Designing a nanobody against a DUF5348 domain-containing protein

A surface made of loops and short stretches of strand poses a mixed chemical problem. Its nonpolar side chains offer area to bury, but its backbone and polar groups need new hydrogen-bond partners if a binder displaces their water. The site considered here, on a DUF5348 domain-containing protein from Ktedonobacteraceae, was such a surface. All the structures were modeled, so every effect on binding should be read as a prediction rather than a measurement.

The target sequence was: MINQHEGGLSPGVLRYNTHHHKLQLNGQLLTPEVWIEICVFHRWIPGQVQSDAAGWYLQTRNHIGIRLRAGLTARVYVAQSPSCQETPLP

The starting nanobody was: QVQLQESGGGLVQPGGSLRLSCAASGSINSKLQVGWYRQAPGKQREPVAISQPHFFEGYAEPVKGRFTISRDNAQNKVYLQMNSLKPEDTAVYYCWLFEGSPFGQSWGQGTQVTVSS

The predicted pose of the binder on its target:
Amino acid sequence: MINQHEGGLSPGVLRYNTHHHKLQLNGQLLTPEVWIEICVFHRWIPGQVQSDAAGWYLQTRNHIGIRLRAGLTARVYVAQSPSCQETPLP
Amino acid sequence: QVQLQESGGGLVQPGGSLRLSCAASGSINSKLQVGWYRQAPGKQREPVAISQPHFFEGYAEPVKGRFTISRDNAQNKVYLQMNSLKPEDTAVYYCWLFEGSPFGQSWGQGTQVTVSS
């Protein structure tokens, strides 16, 4: 069953959902193949969410994987790559 | 590379509605992200609505609750239903298609939406 999940395009903070053993962004569970961006050194880095035996990572351009963890500032993928700042936790 | 062509723009009174359509020249399979962006005079182009299949359908705060993105993969079309239009919605609206690896993107030529008395 596909659920329609409406949300904002604003950045959020990745959180770990212990019940589903997945990361979530703005209340949406991340599953393999979804596209997000994470804020690293004031730049949005886009990539596709993936998993392996060690956990979750972001498959970026150039075949570089970046470990995903709770606390990272992230947003859904958008076509613009402006500079970013870490979003304070509410 | 997929070519995109928007239609449905025009002049409309505040409070009115428009439905934008975007025709793709090639197949838009169910995995592709689609979206609408807009650019008002003197401003940078900004995302309005983004749909990532099986994950997310998101809207910029100024349009949330008033605009709805949808798609018809069989007809290779993407839509933006715009209700309760306001003068600040005046902009050129662009259809956008994200093809994934290697981060390919396609943009339409844009359609003008003008909300004015």
């Amino acid at each position: 069953m596909i659920n329609q999940h409406e949300g904002g395009l604003s950045p959020g903070v990745l959180r770990y959902n212990t019940h589903h053993h997945k990361l979530q962004l703005n209340g949406q569970l991340l599953t393999p193949e979804v596209w997000i961006e994470i804020c690293v050194f004031h730049r949005w880095i886009p990539g596709q969410v993936q998993s392996d035996a060690a956990g979750w990572y972001l498959q970026t351009r150039n075949h570089i994987g970046i470990r995903l963890r709770a606390g990272l500032t992230a947003r859904v993928y958008v076509a613009q790559s402006p500079s970013c700042q870490e979003t304070p936790l509410p | 590379q997929v070519q995109l062509q928007e239609s449905g723009g025009g002049l409309v009174q505040p409070g009115g509605s428009l439905r934008l359509s975007c025709a793709a020249s090639g197949s838009i399979n169910s995995k592709l992200q689609v979206g609408w962006y807009r650019q008002a005079p003197g401003k940078q182009r900004e995302p309005v609505a983004i749909s990532q299949p099986h994950f997310f359908e998101g809207y910029a705060e100024p349009v949330k609750g008033r605009f709805t993105i949808s798609r018809d993969n069989a007809q290779n079309k993407v839509y933006l239903q715009m209700n309760s239009l306001k003068p600040e919605d005046t902009a050129v609206y662009y259809c956008w298609l994200f093809e994934g690896s290697p981060f390919g993107q396609s943009w339409g030529q844009g359609t003008q939406v003008t909300v004015s008395s």

Residues were numbered sequentially along each chain, not by an antibody scheme. At the start, the binder's CDR2 loop made backbone hydrogen bonds with target H5, G7 and W35 and covered a nonpolar patch including target L9, L30, V34 and V76. CDR3 lay against target W35 and Y77, while framework residues met target L9, A79 and Q80. Each design was built from the best one so far, called the baseline, and compared with it.

The first design, Q33M in CDR1 with Q105I in CDR3, was predicted to be neutral. Both glutamines had only grazed the target. The methionine now rested on target W35 and Y77 and the isoleucine on target A79, but binder W96 lost its contact with target Y77. The gains and losses may have offset each other, and the starting sequence remained the baseline.

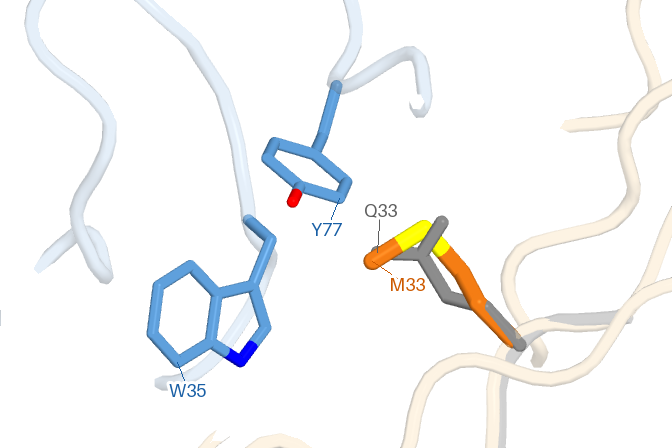
Q33M is shown with target W35 and Y77, with the old side chain in gray, the new one in orange and target residues in blue. Here and below, any dashes link polar atoms that lie close in one sampled model; the description keeps to bonds found in a majority of the models.

Combining W96K and F98W in CDR3 also had a neutral predicted effect. Lysine gave up the tryptophan's contact with target Y77 and scarcely reached target A79, while the larger ring at 98 kept target Y77 but left W35. Binder P102 moved against both of those target aromatics, perhaps compensating. Neither change was kept.

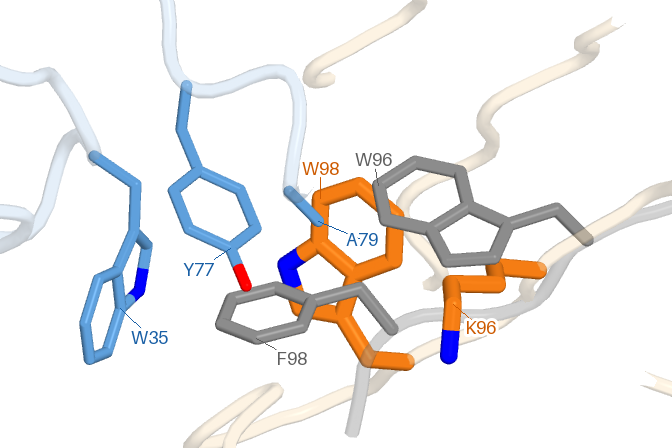
W96K and F98W are shown with target W35, Y77 and A79.

F55M, alone in CDR2, was predicted to be neutral. Phenylalanine had spread over target Q28, L30, V34, I36 and V76, whereas methionine merely brushed Q28, and binder E57 lost its backbone hydrogen bonds. However, binder F56 took up target L30 and V34, and binder I50 reached target V76. Neighbors apparently could cover much of the same patch.

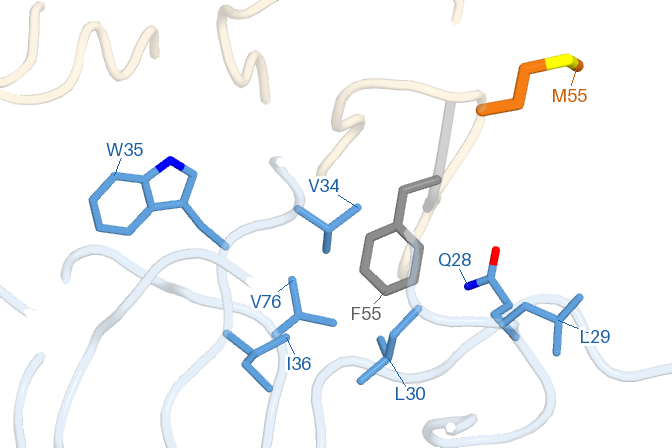
F55M is shown with target residues including Q28, L30, V34 and V76.

For Y59R in CDR2 with S101G in CDR3, the prediction was again neutral. Arginine added a salt bridge to target E6 and preserved the backbone hydrogen bond to target G7. Position 101 stayed marginal, while binder F103 came away from target W35, P46 and R61. Exposed salt bridges often yield little, since both charges are already well solvated.

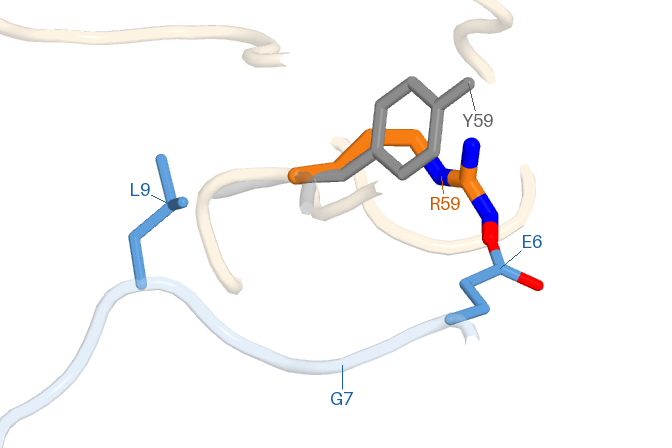
Y59R is shown with target E6, G7 and L9.

Q52N and G58F, both in CDR2, were together predicted to be deleterious. The shorter amide at 52 still hydrogen-bonded to the backbone of target W35 but no longer lay against that residue. Phenylalanine filled the space beside target G7, L9, Q28 and V76, and binder F55 lost target Q28 and L30. The new ring may have crowded the loop, although either change could have been responsible.

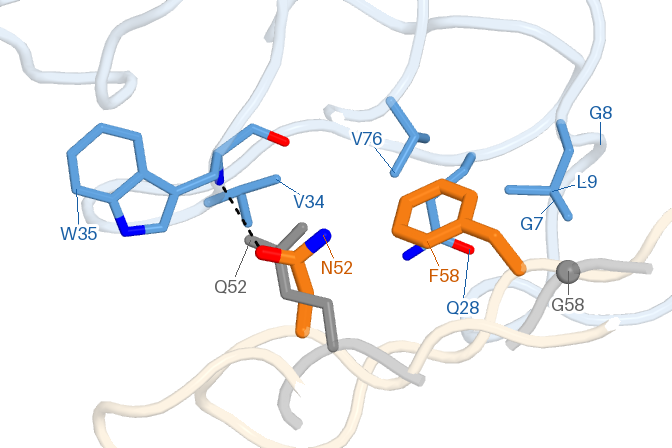
Q52N and G58F are shown with target residues including G7, L9, Q28, V34 and W35.

The design carrying H54I in CDR2 and F103A in CDR3 was predicted to be neutral. Position 54 went from no stable contact to a faint one with target H5. Alanine removed the ring that had leaned on target W35, P46 and R61, suggesting that those contacts contributed little in this setting. The baseline was still the starting sequence.

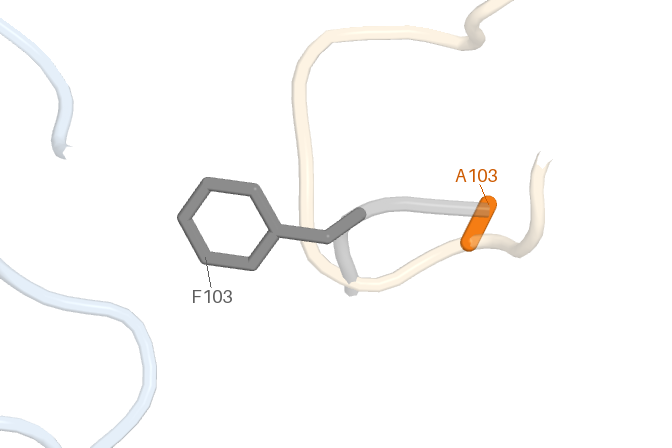
F103A is shown with the old binder laid onto the new pose and no target residue near enough to draw.

E57I in CDR2 with G100P in CDR3 was predicted to be beneficial, and both changes entered the baseline. Isoleucine kept the backbone hydrogen bonds to target H5 and G7 and added packing against target Q4 and E6. It also removed a negative charge near that glutamate. Proline settled onto target W35, which glycine had hardly reached, and may have stiffened CDR3. Their separate contributions could not be told apart.

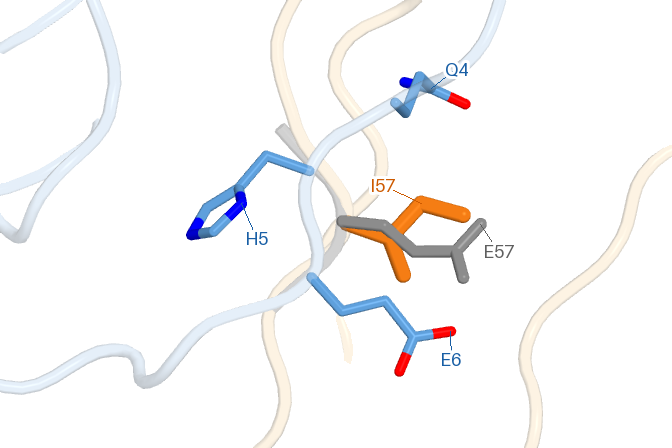
E57I is shown with target Q4, H5 and E6.

A strongly deleterious effect was predicted for the CDR2 pair G58R and Y59D. Where glycine had made little contact, arginine reached target L9 and V76 and hydrogen-bonded to target Q28 and the L25 backbone. Yet the binder shifted, and the backbone partner of position 59 switched from target G7 to L9. Accommodating the long arginine, or placing aspartate near target E6, may have cost more than the new bonds returned.

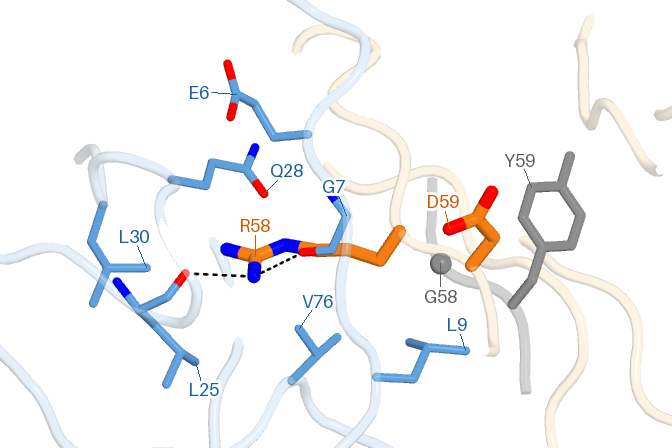
G58R and Y59D are shown with target residues including E6, G7, L9, L25 and Q28.

F55L with Y59M, also in CDR2, was predicted to be neutral and was not retained. Like methionine before it, leucine at 55 surrendered the ring's broad contacts and only skimmed target Q28. Methionine at 59 lay against target E6, and its backbone bonded to target L9 as well as G7. New polar contacts from binder K31 and H54 to target E33 may have helped balance the loss.

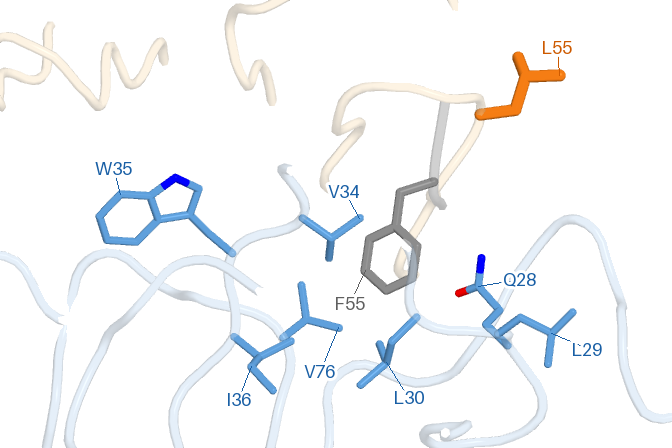
F55L is shown with target residues including Q28, L30, V34 and V76.

Pairing S51E in CDR2 with F103I in CDR3 gave another neutral prediction, leaving the baseline unchanged. Glutamate turned a glancing contact with target Q4 into a hydrogen bond, but the backbone of binder F56 lost its own bond to that residue. Isoleucine held target W35 and R61 while releasing Y77. The design seemed mostly to trade contacts.

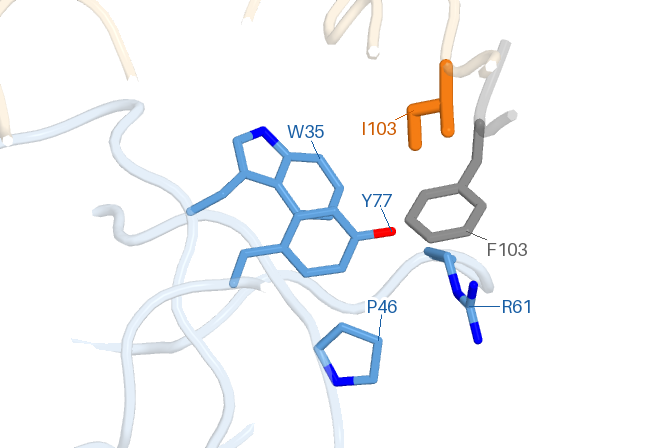
F103I is shown with target W35, P46, R61 and Y77.

On its own, the CDR2 change F56V was predicted to be deleterious. Phenylalanine had covered target L9 and V76, with its backbone bonded to target Q4, whereas valine met only target V34. Binder Q52 also lost its bond to target Q4, and binder F55 left target L30 and V34. Valine thus appeared to unsettle the surrounding loop without offering enough in exchange.

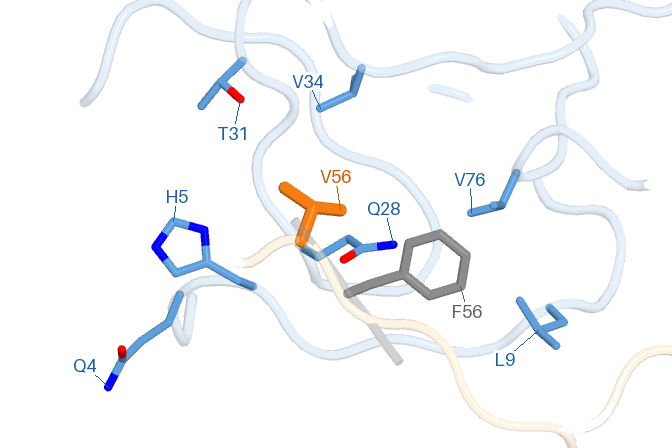
F56V is shown with target residues including Q4, L9, V34 and V76.

G58N, another single change in CDR2, was predicted to be beneficial and joined the baseline. Asparagine occupied the space that glycine had left beside target G7, L9 and V76, and hydrogen-bonded to target Q28 and the backbone of target G8. A compact amide probably suited this partly polar recess because it could fill it while satisfying the groups it buried.

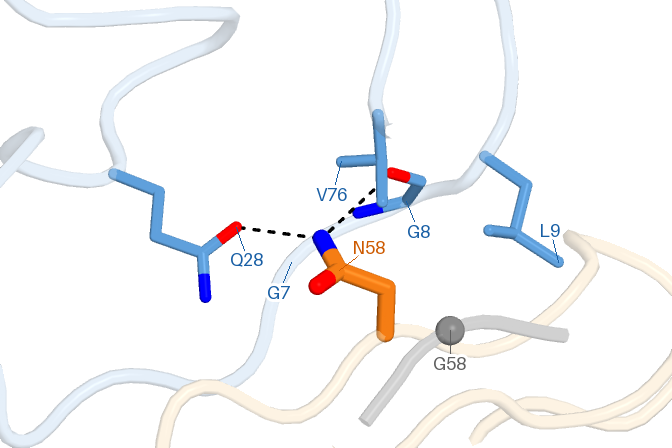
G58N is shown with target G7, G8, L9, Q28 and V76.

F56D in CDR2 with F103L in CDR3 was predicted to be deleterious. In the new baseline, binder F56 spanned target Q28, L30, V34 and V76, of which aspartate kept only Q28. Leucine at 103 lost target W35 and Y77 and barely reached R61. A carboxylate beside a nonpolar patch was a plausible liability, though packing was lost at both positions.

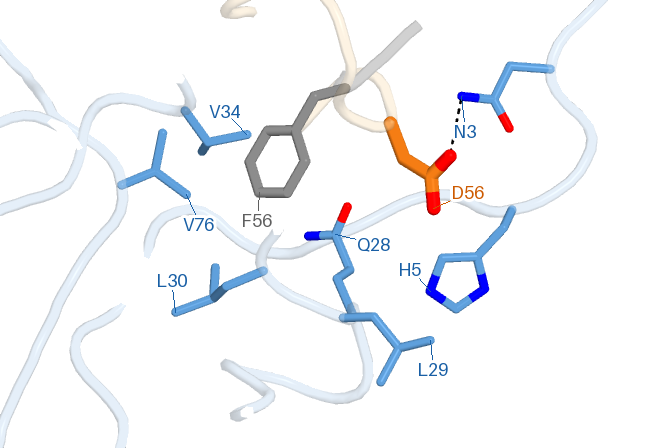
F56D is shown with target residues including Q28, L30, V34 and V76.

The prediction for N58Q with F103L was deleterious too. Glutamine retained the packing in the recess and the hydrogen bond to target Q28, but lost the bond to the target G8 backbone. Leucine this time held target W35 and R61, losing Y77. An extra methylene may have misplaced the amide, but a cost from F103L could not be excluded.

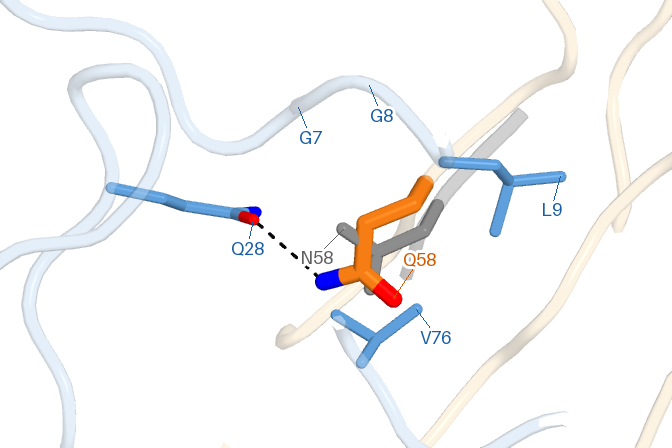
N58Q is shown with target G7, G8, L9, Q28 and V76.

Together, F56R and N58S were predicted to be deleterious. Arginine exchanged the ring's nonpolar contacts for a hydrogen bond to the backbone of target L29. Serine stayed against target G7, G8 and L9, but reached neither V76 nor Q28 and made no bond to G8. Binder Q52 also lost packing on target V34 and W35, so the damage seemed spread across CDR2.

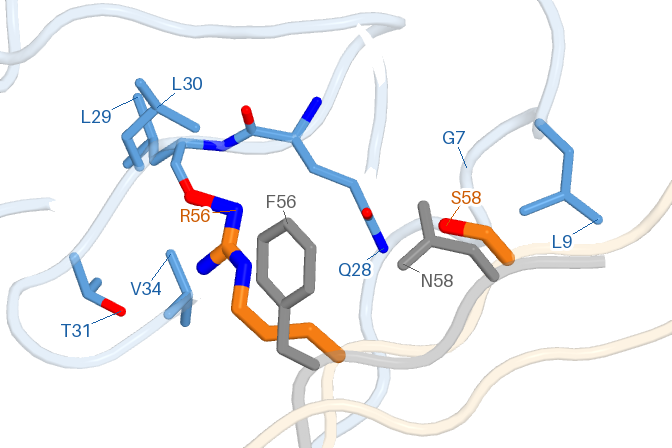
F56R and N58S are shown with target residues including G7, L9, Q28 and L29.

I50L with N58F, both in CDR2, was predicted to be strongly deleterious. Leucine touched target L9 as isoleucine had. Phenylalanine occupied the recess but could not reproduce asparagine's hydrogen bonds, and backbone bonds from binder I57 to target Q28 and from binder Y59 to target L9 disappeared. That pointed toward position 58, although the pair did not isolate it.

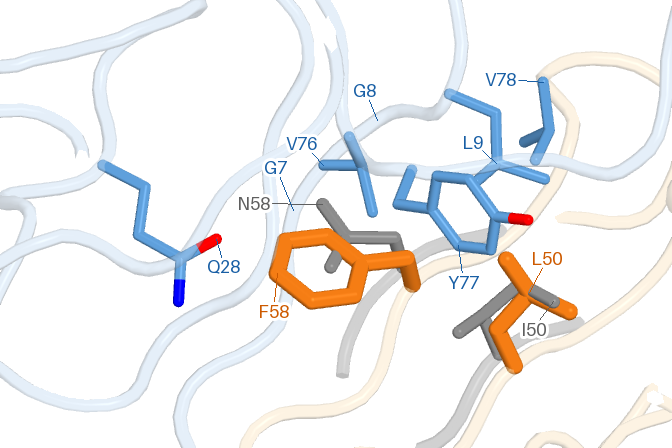
I50L and N58F are shown with target residues including G7, G8, L9, Q28 and V76.

F56P in CDR2 with G104T in CDR3 was predicted to be beneficial, and both were carried forward. Proline left the nonpolar patch to lie against target Q4 and H5, while binder F55 took over target Q28 and V34. Position 104 had no stable contact before or after, though binder Q105 gained a hydrogen bond to target Y77. Unlike valine, aspartate or arginine, proline may have held CDR2 in a favorable shape, but threonine could also have helped indirectly.

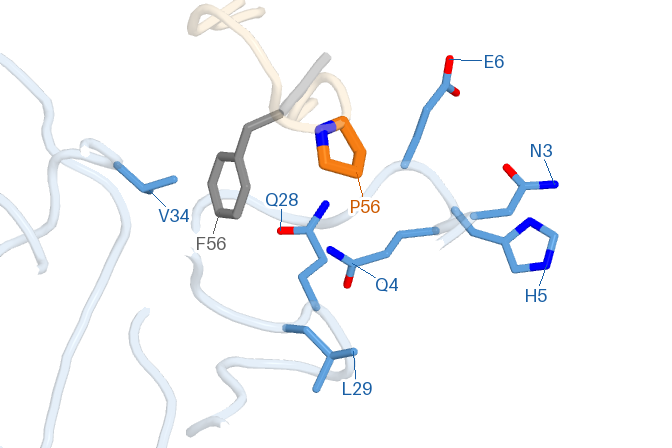
F56P is shown with target residues including Q4, H5, Q28 and V34.

For N58S with F103Y, the predicted effect was deleterious. Serine kept only the contact with target L9 and again lacked the hydrogen bonds to target G8 and Q28. Tyrosine stayed on target W35 and R61 but lost Y77. The result fitted a preference for asparagine at 58, with the caveat that every replacement of it had come with a second change.

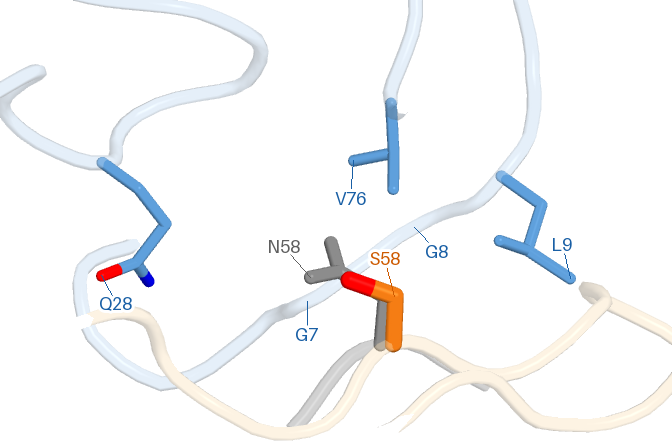
N58S is shown with target G7, G8, L9, Q28 and V76.

The best design overall carried F56P, E57I, N58 in place of G58, G100P and G104T, and was predicted to be a large improvement on the start. Its sequence was: QVQLQESGGGLVQPGGSLRLSCAASGSINSKLQVGWYRQAPGKQREPVAISQPHFPINYAEPVKGRFTISRDNAQNKVYLQMNSLKPEDTAVYYCWLFEPSPFTQSWGQGTQVTVSS

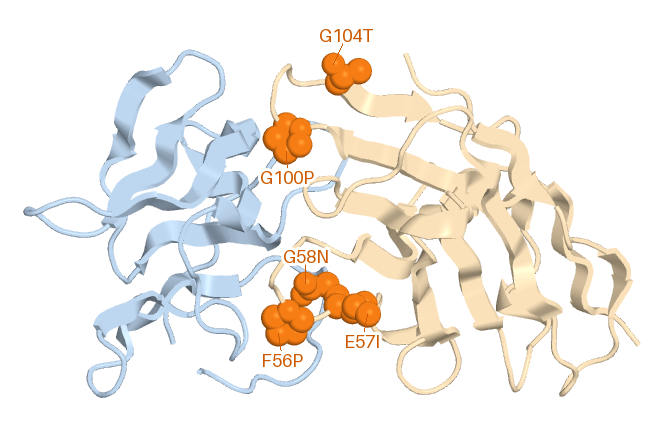
The whole final complex is shown with the target in pale blue, the binder in pale orange and the side chains that differ from the start as orange spheres.

The predictions favored a binder whose CDR2 paired backbone to backbone with target G7 and L9 through positions 57 and 59. Between those, they favored asparagine at 58, the only improvement traced to a single change, with hydrogen bonds to target G8 and Q28. Isoleucine at 57 and prolines at 56 and 100 belonged to beneficial pairs, the prolines resting on target Q4 and H5 and on target W35, respectively. In the final model, binder I50 and F55 covered the nonpolar patch, binder Q52 bonded to the target W35 backbone, and the binder aromatics Y37, W96, F98 and W107 lay across target W35, Y77 and A79.

Binder positions 55 and 103 tolerated some smaller nonpolar side chains, and an added salt bridge or hydrogen bond did not reliably help. The predictions disfavored valine at 56, designs with a charge there, and designs with a bulky residue at 58 or with glutamine or serine in place of its asparagine. On this surface they favored compact side chains that fitted against the target's loop while preserving its backbone hydrogen bonds to the binder.